# Reading a Helical Minibinder Against a Deinococcus Lysozyme-Inhibitor Domain

The target is a C-type lysozyme inhibitor domain-containing protein from Deinococcus. All the structures and binding effects described here were computed; none was measured in a laboratory.

Target sequence: MKRVILTAAGLLLGVAGAATPPVQVNYRVYQYACTGGQKVSVYYVQFGDQPMFAVLDWKGQKYGLAQAISASGARYASLNGPAGARGGLQWWEHQGTAELSTFTGNSTTTTKSLLTGCKTVRR

Starting binder: QRTPELFAPTEAQLEEFRAVLRDPSLSVPERVRRQHEVLRRFLREQPEPELREMAGKSLEEIAVLMWDLLAEVRRRLDQ

## Helix 4 and the start of helix 2

The first design carried one edit, Glu60Ile, on the binder's helix 4. Glu60 only grazed the target's Asn80. For this edit, the predicted effect was strongly unfavorable for binding. The model did not settle on a reliable placement for Ile60, so its contacts cannot be read. One inference is that an oily side chain suits the surroundings of polar Asn80 less well than an acidic one.

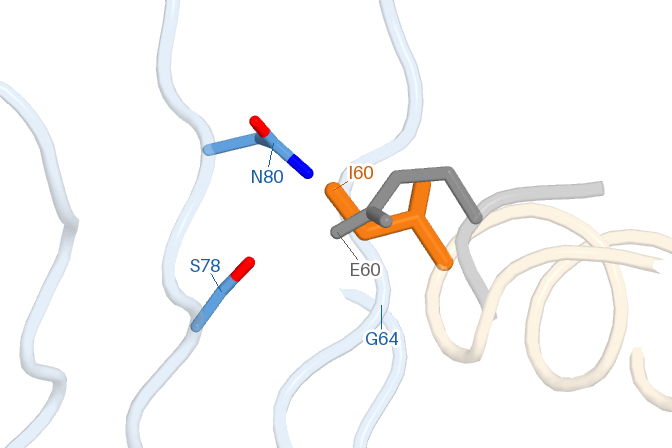
Close-up of Glu60Ile with the target's Gly64, Ser78 and Asn80; the old side chain is gray, the new one orange and the target's residues blue. Here and below, any dashes link polar atoms that lie close in one sampled model; a bond that most other predictions lack is treated as absent in the text.

The next design combined Pro29Arg and Leu39Ile on helix 2 with Glu60His on helix 4. In the binder, Pro29 lay against the target's Phe103 and Asn106, Leu39 against its Phe53, and Glu60 lightly against its Asn80. Predicted binding, given all three edits, dropped sharply. No trustworthy placement emerged for the new side chains. Arg29 would put a charge beside Phe103, a plausible cost, but the three edits cannot be separated.

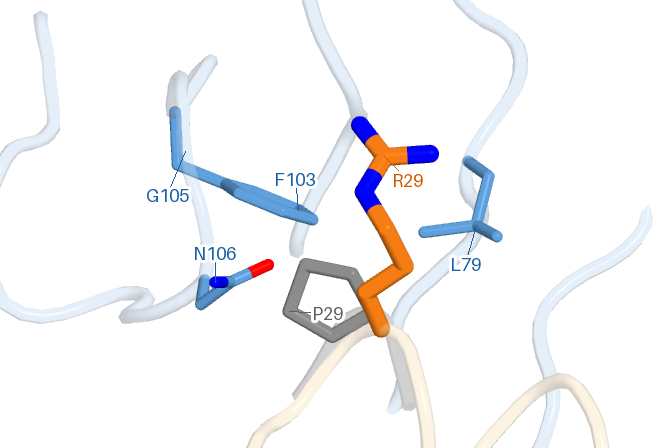
Close-up of Pro29Arg with the target's Leu79, Phe103, Gly105 and Asn106.

Val64Ala trimmed a helix 4 side chain that had rested on the target's Lys62. Honestly, the mutant looked like an improvement in the predictions, and it became the current lead. Ala64 barely reached Lys62. Elsewhere, the binder's Leu21 gained the target's Met52, Glu50 gained Val4 and Glu72 gained Ile5. The local change does not explain the gain; these distant contacts may contribute.

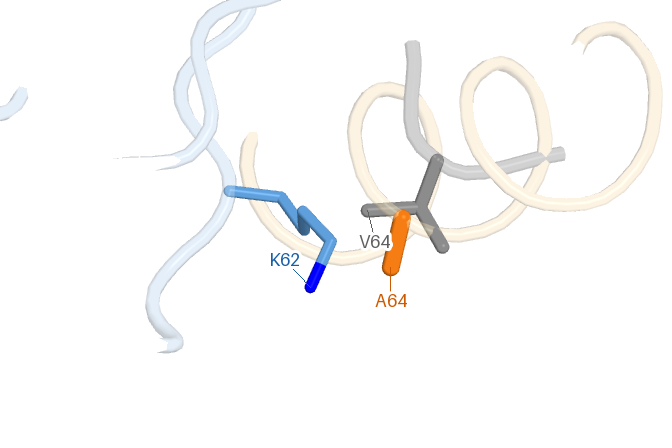
Close-up of Val64Ala with the target's Lys62.

## The N-terminal loop and the helix 4 aromatic

Ala8Pro and Pro9His, in the binder's N-terminal loop, came together with Glu50Asp on helix 3. Ala8 brushed the target's Leu12, Pro22, Val23 and Val25. Pro9 packed against Val23 and Phe47 and shared a backbone-to-backbone hydrogen bond with Val23, while Glu50 touched Val4. Next to the current lead, this variant was predicted to bind the target far worse. The binder shifted, Pro8 and Asp50 made no lasting contact, and His9 kept only a faint touch on Phe47. Histidine is more polar than proline, which may suit this oily patch poorly, though the edits were not tested apart.

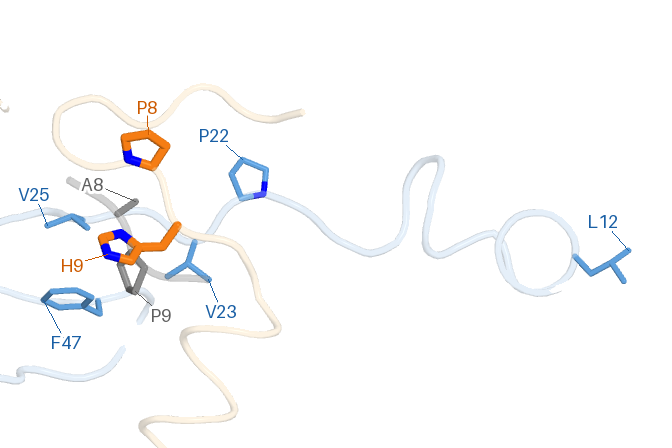
Close-up of Pro9His and Ala8Pro with the target's Leu12, Pro22, Val23, Val25 and Phe47.

Trp67Gln replaced a large aromatic on helix 4. Trp67 had covered the target's Ser41, Tyr43, Val55, Asp57 and Lys62. When the edit was introduced into the current lead, predicted binding declined steeply. The variant's placement was too uncertain to interpret. Glutamine has no aromatic ring to set against this surface, which probably matters.

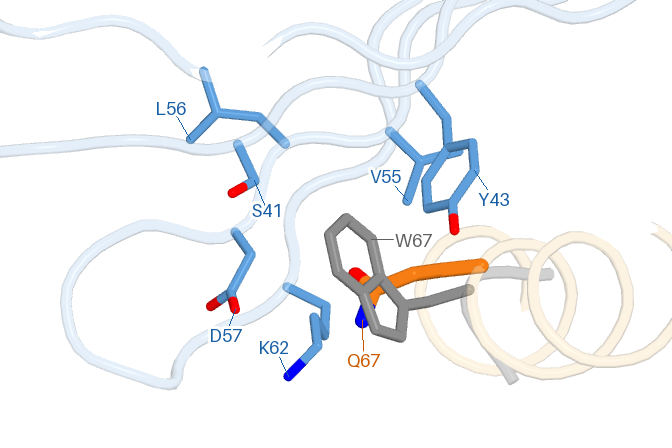
Close-up of Trp67Gln, with the variant laid onto the earlier design's pose, and the target's Ser41, Tyr43, Val55, Leu56, Asp57 and Lys62.

Glu48Tyr changed a binder loop residue that rested on the target's Leu11. The predicted effect was neutral for binding, so the current lead stayed in place. Tyr48 still rested on Leu11. The binder's Arg76 gained the target's Ala9, while its Pro9 lost the backbone hydrogen bond to Val23. With the local contact unchanged, a level result is unsurprising.

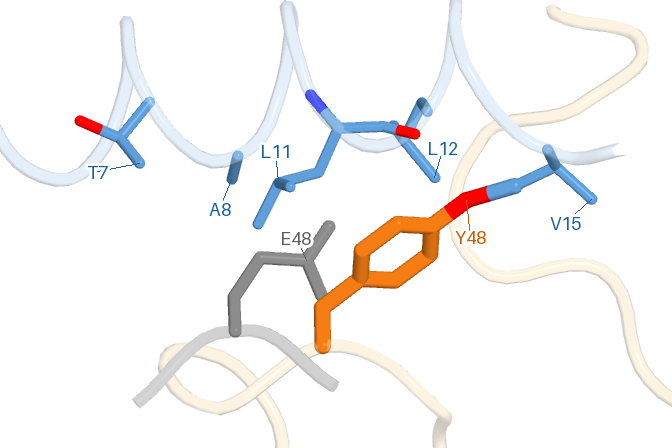
Close-up of Glu48Tyr with the target's Thr7, Ala8, Leu11, Leu12 and Val15.

Ala8Glu returned to the N-terminal loop, where Ala8 had only light contacts with the target's Leu12, Pro22, Val23 and Val25. Predicted binding, given this edit, rose, and the design became the current lead, now carrying both Ala64 and Glu8. Glu8 itself held no steady contact. Instead the binder shifted: the backbones of its Leu6 and Phe7 formed hydrogen bonds to the target's Tyr27, and Phe7 also reached Val25. Pro9 lost its hydrogen bond to Val23, Leu14 lost Val23 and Phe17 lost Phe47. The benefit may come through the new pose, since the glutamate's own contacts do not account for it.

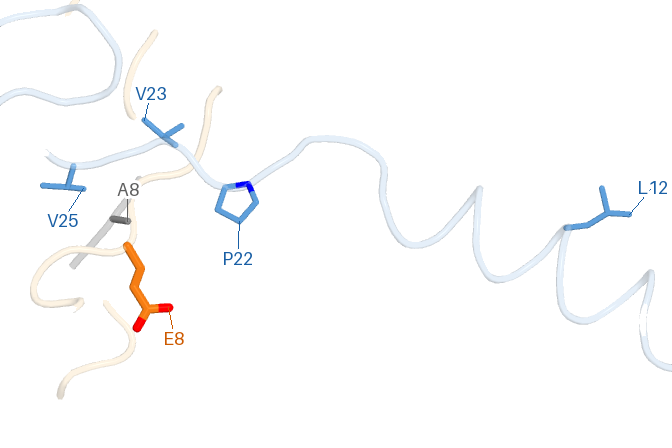
Close-up of Ala8Glu with the target's Leu12, Pro22, Val23 and Val25.

## Helix 4 against the target's strands

Three edits came together here: Arg31Leu on helix 2, and Trp67Leu and Arg74Ile on helix 4. Arg31 had packed on the target's Ala68 and Ile69, Trp67 on its broad patch around Tyr43 and Val55, and Arg74 on Val29 and Tyr43. Honestly, the mutant looked like a large step backward in the predictions. Leu67 still met Tyr27, Tyr43 and Val55, Leu31 kept only Ala68, and Ile74 moved to Tyr27. The pose shifted, and Leu6 and Phe7 lost their hydrogen bonds to Tyr27. Losing the aromatic ring at 67 may have hurt, but the blame cannot be divided.

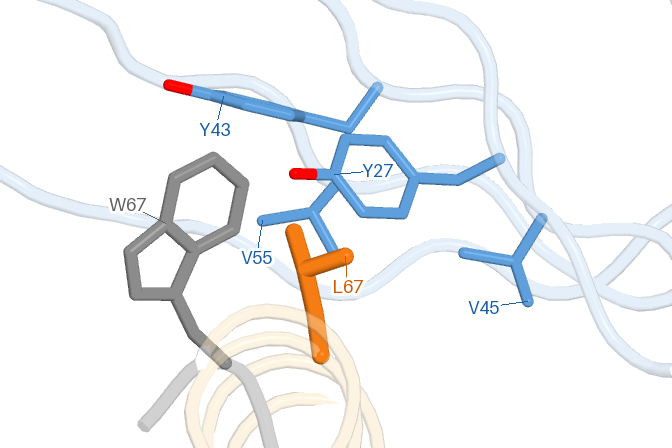
Close-up of Trp67Leu, with the old binder laid onto the new pose, and the target's Tyr27, Tyr43, Val45 and Val55.

Phe7Tyr, Arg31Asn and Glu60Trp spanned the loop, helix 2 and helix 4. Phe7 was buried among the target's Val25, Tyr27, Val45, Phe47 and Phe53, Arg31 lay on Ala68 and Ile69, and Glu60 had no steady contact. Next to the current lead, the variant was predicted to bind far worse, with no dependable pose to examine. Tyr7 would bring a polar hydroxyl into an oily setting, one possible cost among three untested separately.

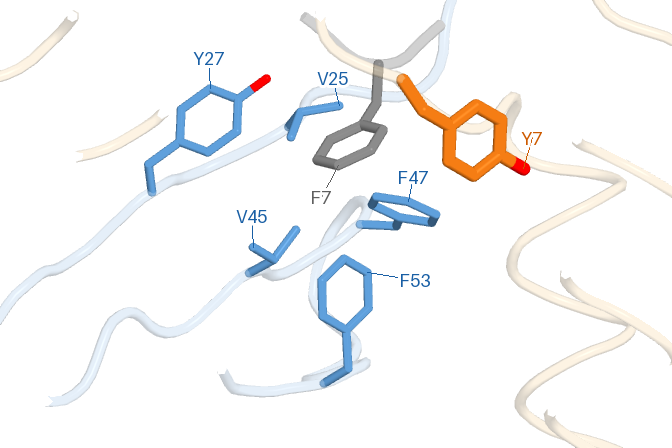
Close-up of Phe7Tyr, with the variant laid onto the earlier design's pose, and the target's Val25, Tyr27, Val45, Phe47 and Phe53.

Trp67Phe tested the helix 4 aromatic alone, starting from the same contacts with Ser41, Tyr43, Val55, Asp57 and Lys62. Predicted binding to the target declined when it was introduced. Phe67 packed on Tyr27, Tyr43, Val55 and Lys62, but Ser41 and Asp57 were lost, as were the loop's hydrogen bonds to Tyr27. Phenylalanine keeps a ring but lacks tryptophan's polar group, which may matter on this mixed surface.

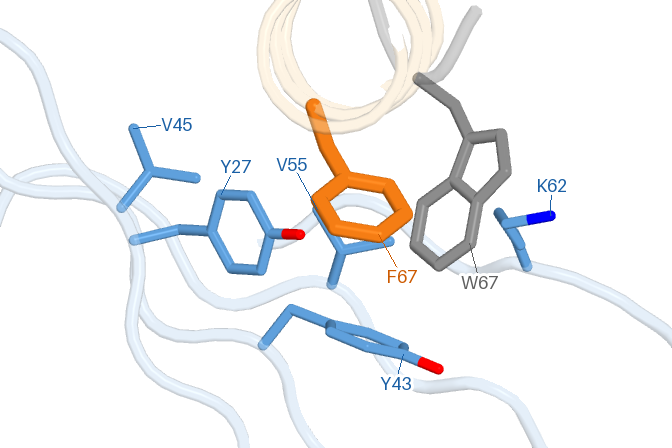
Close-up of Trp67Phe, with the old binder laid onto the new pose, and the target's Tyr27, Tyr43, Val45, Val55 and Lys62.

Ala64Val restored the starting residue at a position where Ala64 barely met the target's Lys62. The predicted effect was unfavorable for binding. Val64 did pack on Lys62, and Pro9 regained its backbone hydrogen bond to Val23, but Leu6 and Phe7 lost theirs to Tyr27. That trade may explain the decline, although the contacts do not settle it.

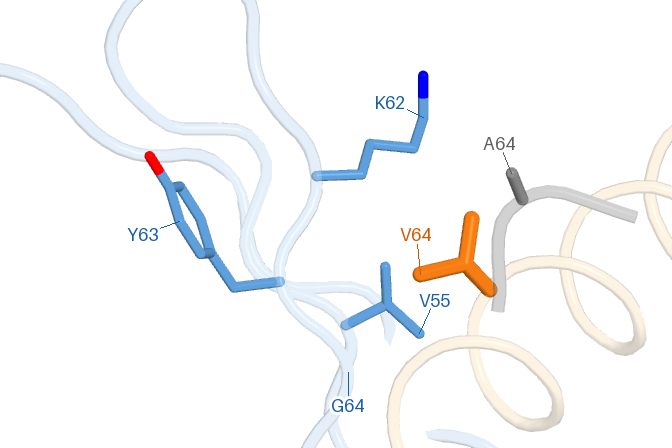
Close-up of Ala64Val, with the old binder laid onto the new pose, and the target's Val55, Lys62, Tyr63 and Gly64.

Glu60Arg reversed the charge at a helix 4 position that had no steady contact in the current lead. Predicted binding, given this edit, dropped sharply. The Arg60 side chain formed a hydrogen bond to the backbone of the target's Gly81, yet the loop again lost its hydrogen bonds to Tyr27. An acidic side chain may simply suit this spot better than a basic one; the new bond alone would not have foretold the result.

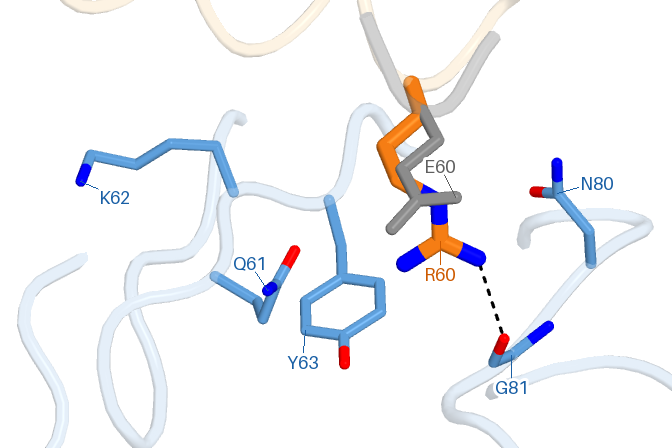
Close-up of Glu60Arg with the target's Gln61, Lys62, Tyr63, Asn80 and Gly81.

Glu50Ala on helix 3 joined Ala63Ile and Trp67Phe on helix 4. Glu50 had no steady contact, Ala63 rested on the target's Lys62 and Tyr63, and Trp67 held its usual patch. Honestly, the mutant looked like a wash in the predictions. Ala50 stayed free of the target, Phe67 packed as it had when tested alone, and Ile63 spread over Phe53, Gly64, Leu65 and Ala66. Since Trp67Phe alone was predicted to be worse, the other edits seem to have offset its cost. The larger, oily Ile63 is the likelier contributor, but it was not isolated.

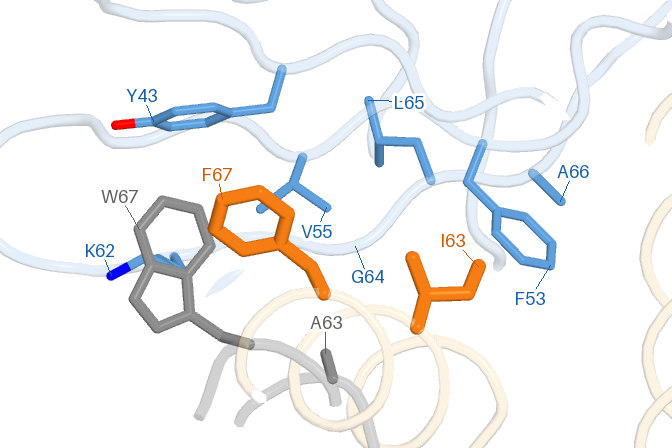
Close-up of Trp67Phe and Ala63Ile, with the old binder laid onto the new pose, and the target's Tyr43, Phe53, Val55, Lys62, Gly64, Leu65 and Ala66.

## The loop, helices 1 and 2, and helix 4 again

Leu6Gln in the loop came with Arg33Gln on helix 2 and Leu59Pro on helix 4. Leu6 packed on the target's Tyr27 and bonded to it through its backbone; Arg33 touched Leu79 and Leu59 touched Asn80, both lightly. Next to the current lead, this variant was predicted to bind far worse. Gln6 lost steady contact, Gln33 packed on Leu79, and Pro59 still only grazed Asn80. Phe7 also let go of Tyr27. Polar glutamine may be a poor replacement for oily leucine beside Tyr27, but the edits came as a set.

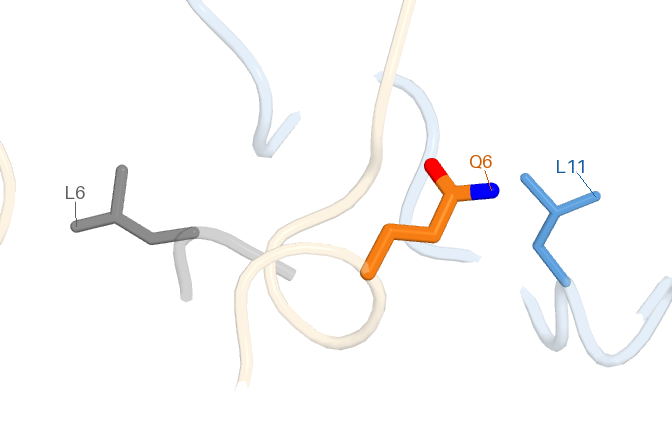
Close-up of Leu6Gln, with the old binder laid onto the new pose, and the target's Leu11.

Arg18Ala and Leu21Asp on helix 1 were paired with Leu59Met on helix 4. Arg18 formed a salt bridge with the target's Asp49 and packed on Gln50, Leu21 lay on Gln67 and Ala68, and Leu59 skimmed Asn80. With these edits in the current lead, predicted binding declined severely, and no reliable pose was found. Alanine cannot form a salt bridge, and Asp21 adds a negative charge; either could contribute.

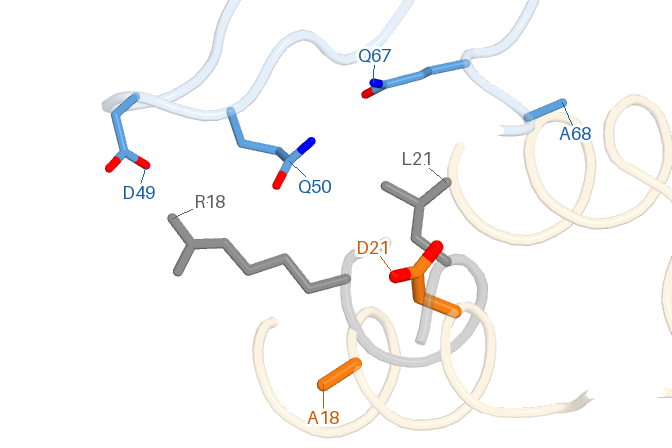
Close-up of Leu21Asp and Arg18Ala, with the variant laid onto the earlier design's pose, and the target's Asp49, Gln50, Gln67 and Ala68.

Gln35Lys altered a helix 2 residue that packed on the target's Ala66. The predicted effect was strongly unfavorable for binding. Where Lys35 would sit remained unclear. Lysine brings a positive charge where glutamine is neutral, a reasonable suspect for the loss.

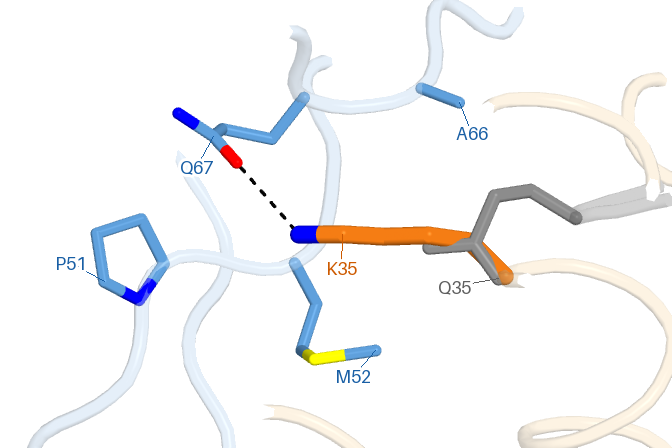
Close-up of Gln35Lys with the target's Pro51, Met52, Ala66 and Gln67.

Ala63Ile, Ala64Val and Trp67Tyr reworked one stretch of helix 4. Ala63 had rested on the target's Lys62 and Tyr63, Ala64 had barely met Lys62, and Trp67 had covered Ser41, Tyr43, Val55, Asp57 and Lys62. Predicted binding, given the three edits together, rose, making this the current lead. Ile63 covered Phe53, Gly64, Leu65 and Ala66; Val64 packed on Lys62 and Tyr63; Tyr67 met Tyr27, Tyr43, Val55 and Lys62. Pro9 regained its hydrogen bond to Val23, while the loop's bonds to Tyr27 were lost. Added oily surface plus an aromatic with a polar group may suit this face, but no single edit can claim the gain.

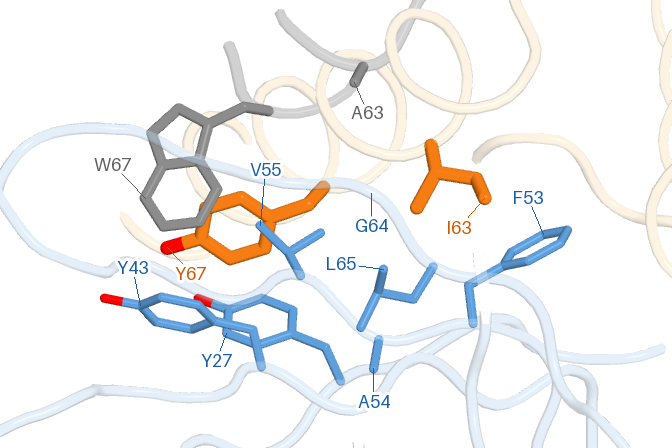
Close-up of Trp67Tyr and Ala63Ile, with the old binder laid onto the new pose, and the target's Tyr27, Tyr43, Phe53, Ala54, Val55, Gly64 and Leu65.

## What this target wants from a binder

That design was the overall best, predicted to bind far better than the starting binder. It differs from the start by Ala8Glu, Ala63Ile and Trp67Tyr; position 64 is valine again.

Best design: QRTPELFEPTEAQLEEFRAVLRDPSLSVPERVRRQHEVLRRFLREQPEPELREMAGKSLEEIIVLMYDLLAEVRRRLDQ

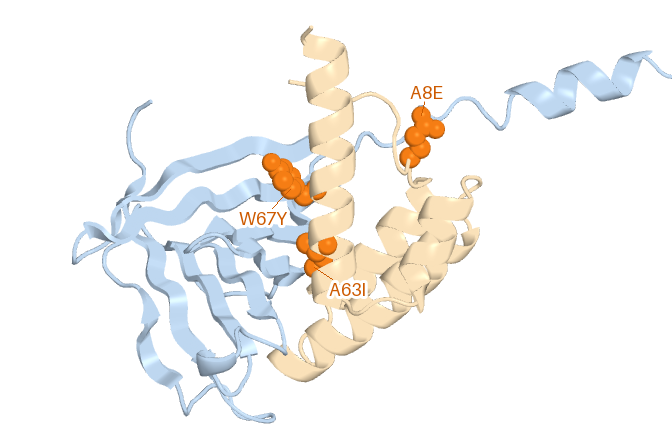
The whole final complex, with the target pale blue, the binder pale orange and the side chains that differ from the start shown as orange spheres.

The predictions favor an oily N-terminal loop and helix 1, with Phe7, Pro9, Leu14 and Phe17 set against the target's Val23, Val25, Phe47 and Met52. Polar replacements in the loop appeared only in losing combinations, so that caution is tentative. Glu8 was favored when tested alone, without a contact that explains why. Arg18 pairs with the target's Asp49 and is worth keeping, though its loss was never isolated.

On helix 2, Gln35 bonds through its side chain to the backbone of the target's Gln67, and the predictions disfavor lysine there. Pro29, Val32 and Leu39 add oily contacts.

Helix 4 calls for the most care. At position 60 the predictions favor glutamate, which in the best design bonds to the target's Asn80 and to the backbones of Leu79 and Asn80; isoleucine and arginine each did far worse alone. Position 67 favors an aromatic: glutamine alone was strongly disfavored and phenylalanine alone was weaker than tryptophan, while tyrosine succeeded only alongside Ile63 and Val64. Ile63 appeared in a neutral set and a favorable one, so it is promising but unproven by itself. Position 64 depends on its neighbors, since alanine beat valine in two single swaps, yet valine belongs to the best design. The broader lesson is to test neighboring residues together as well as alone, and not to judge an edit only by the contacts it gains.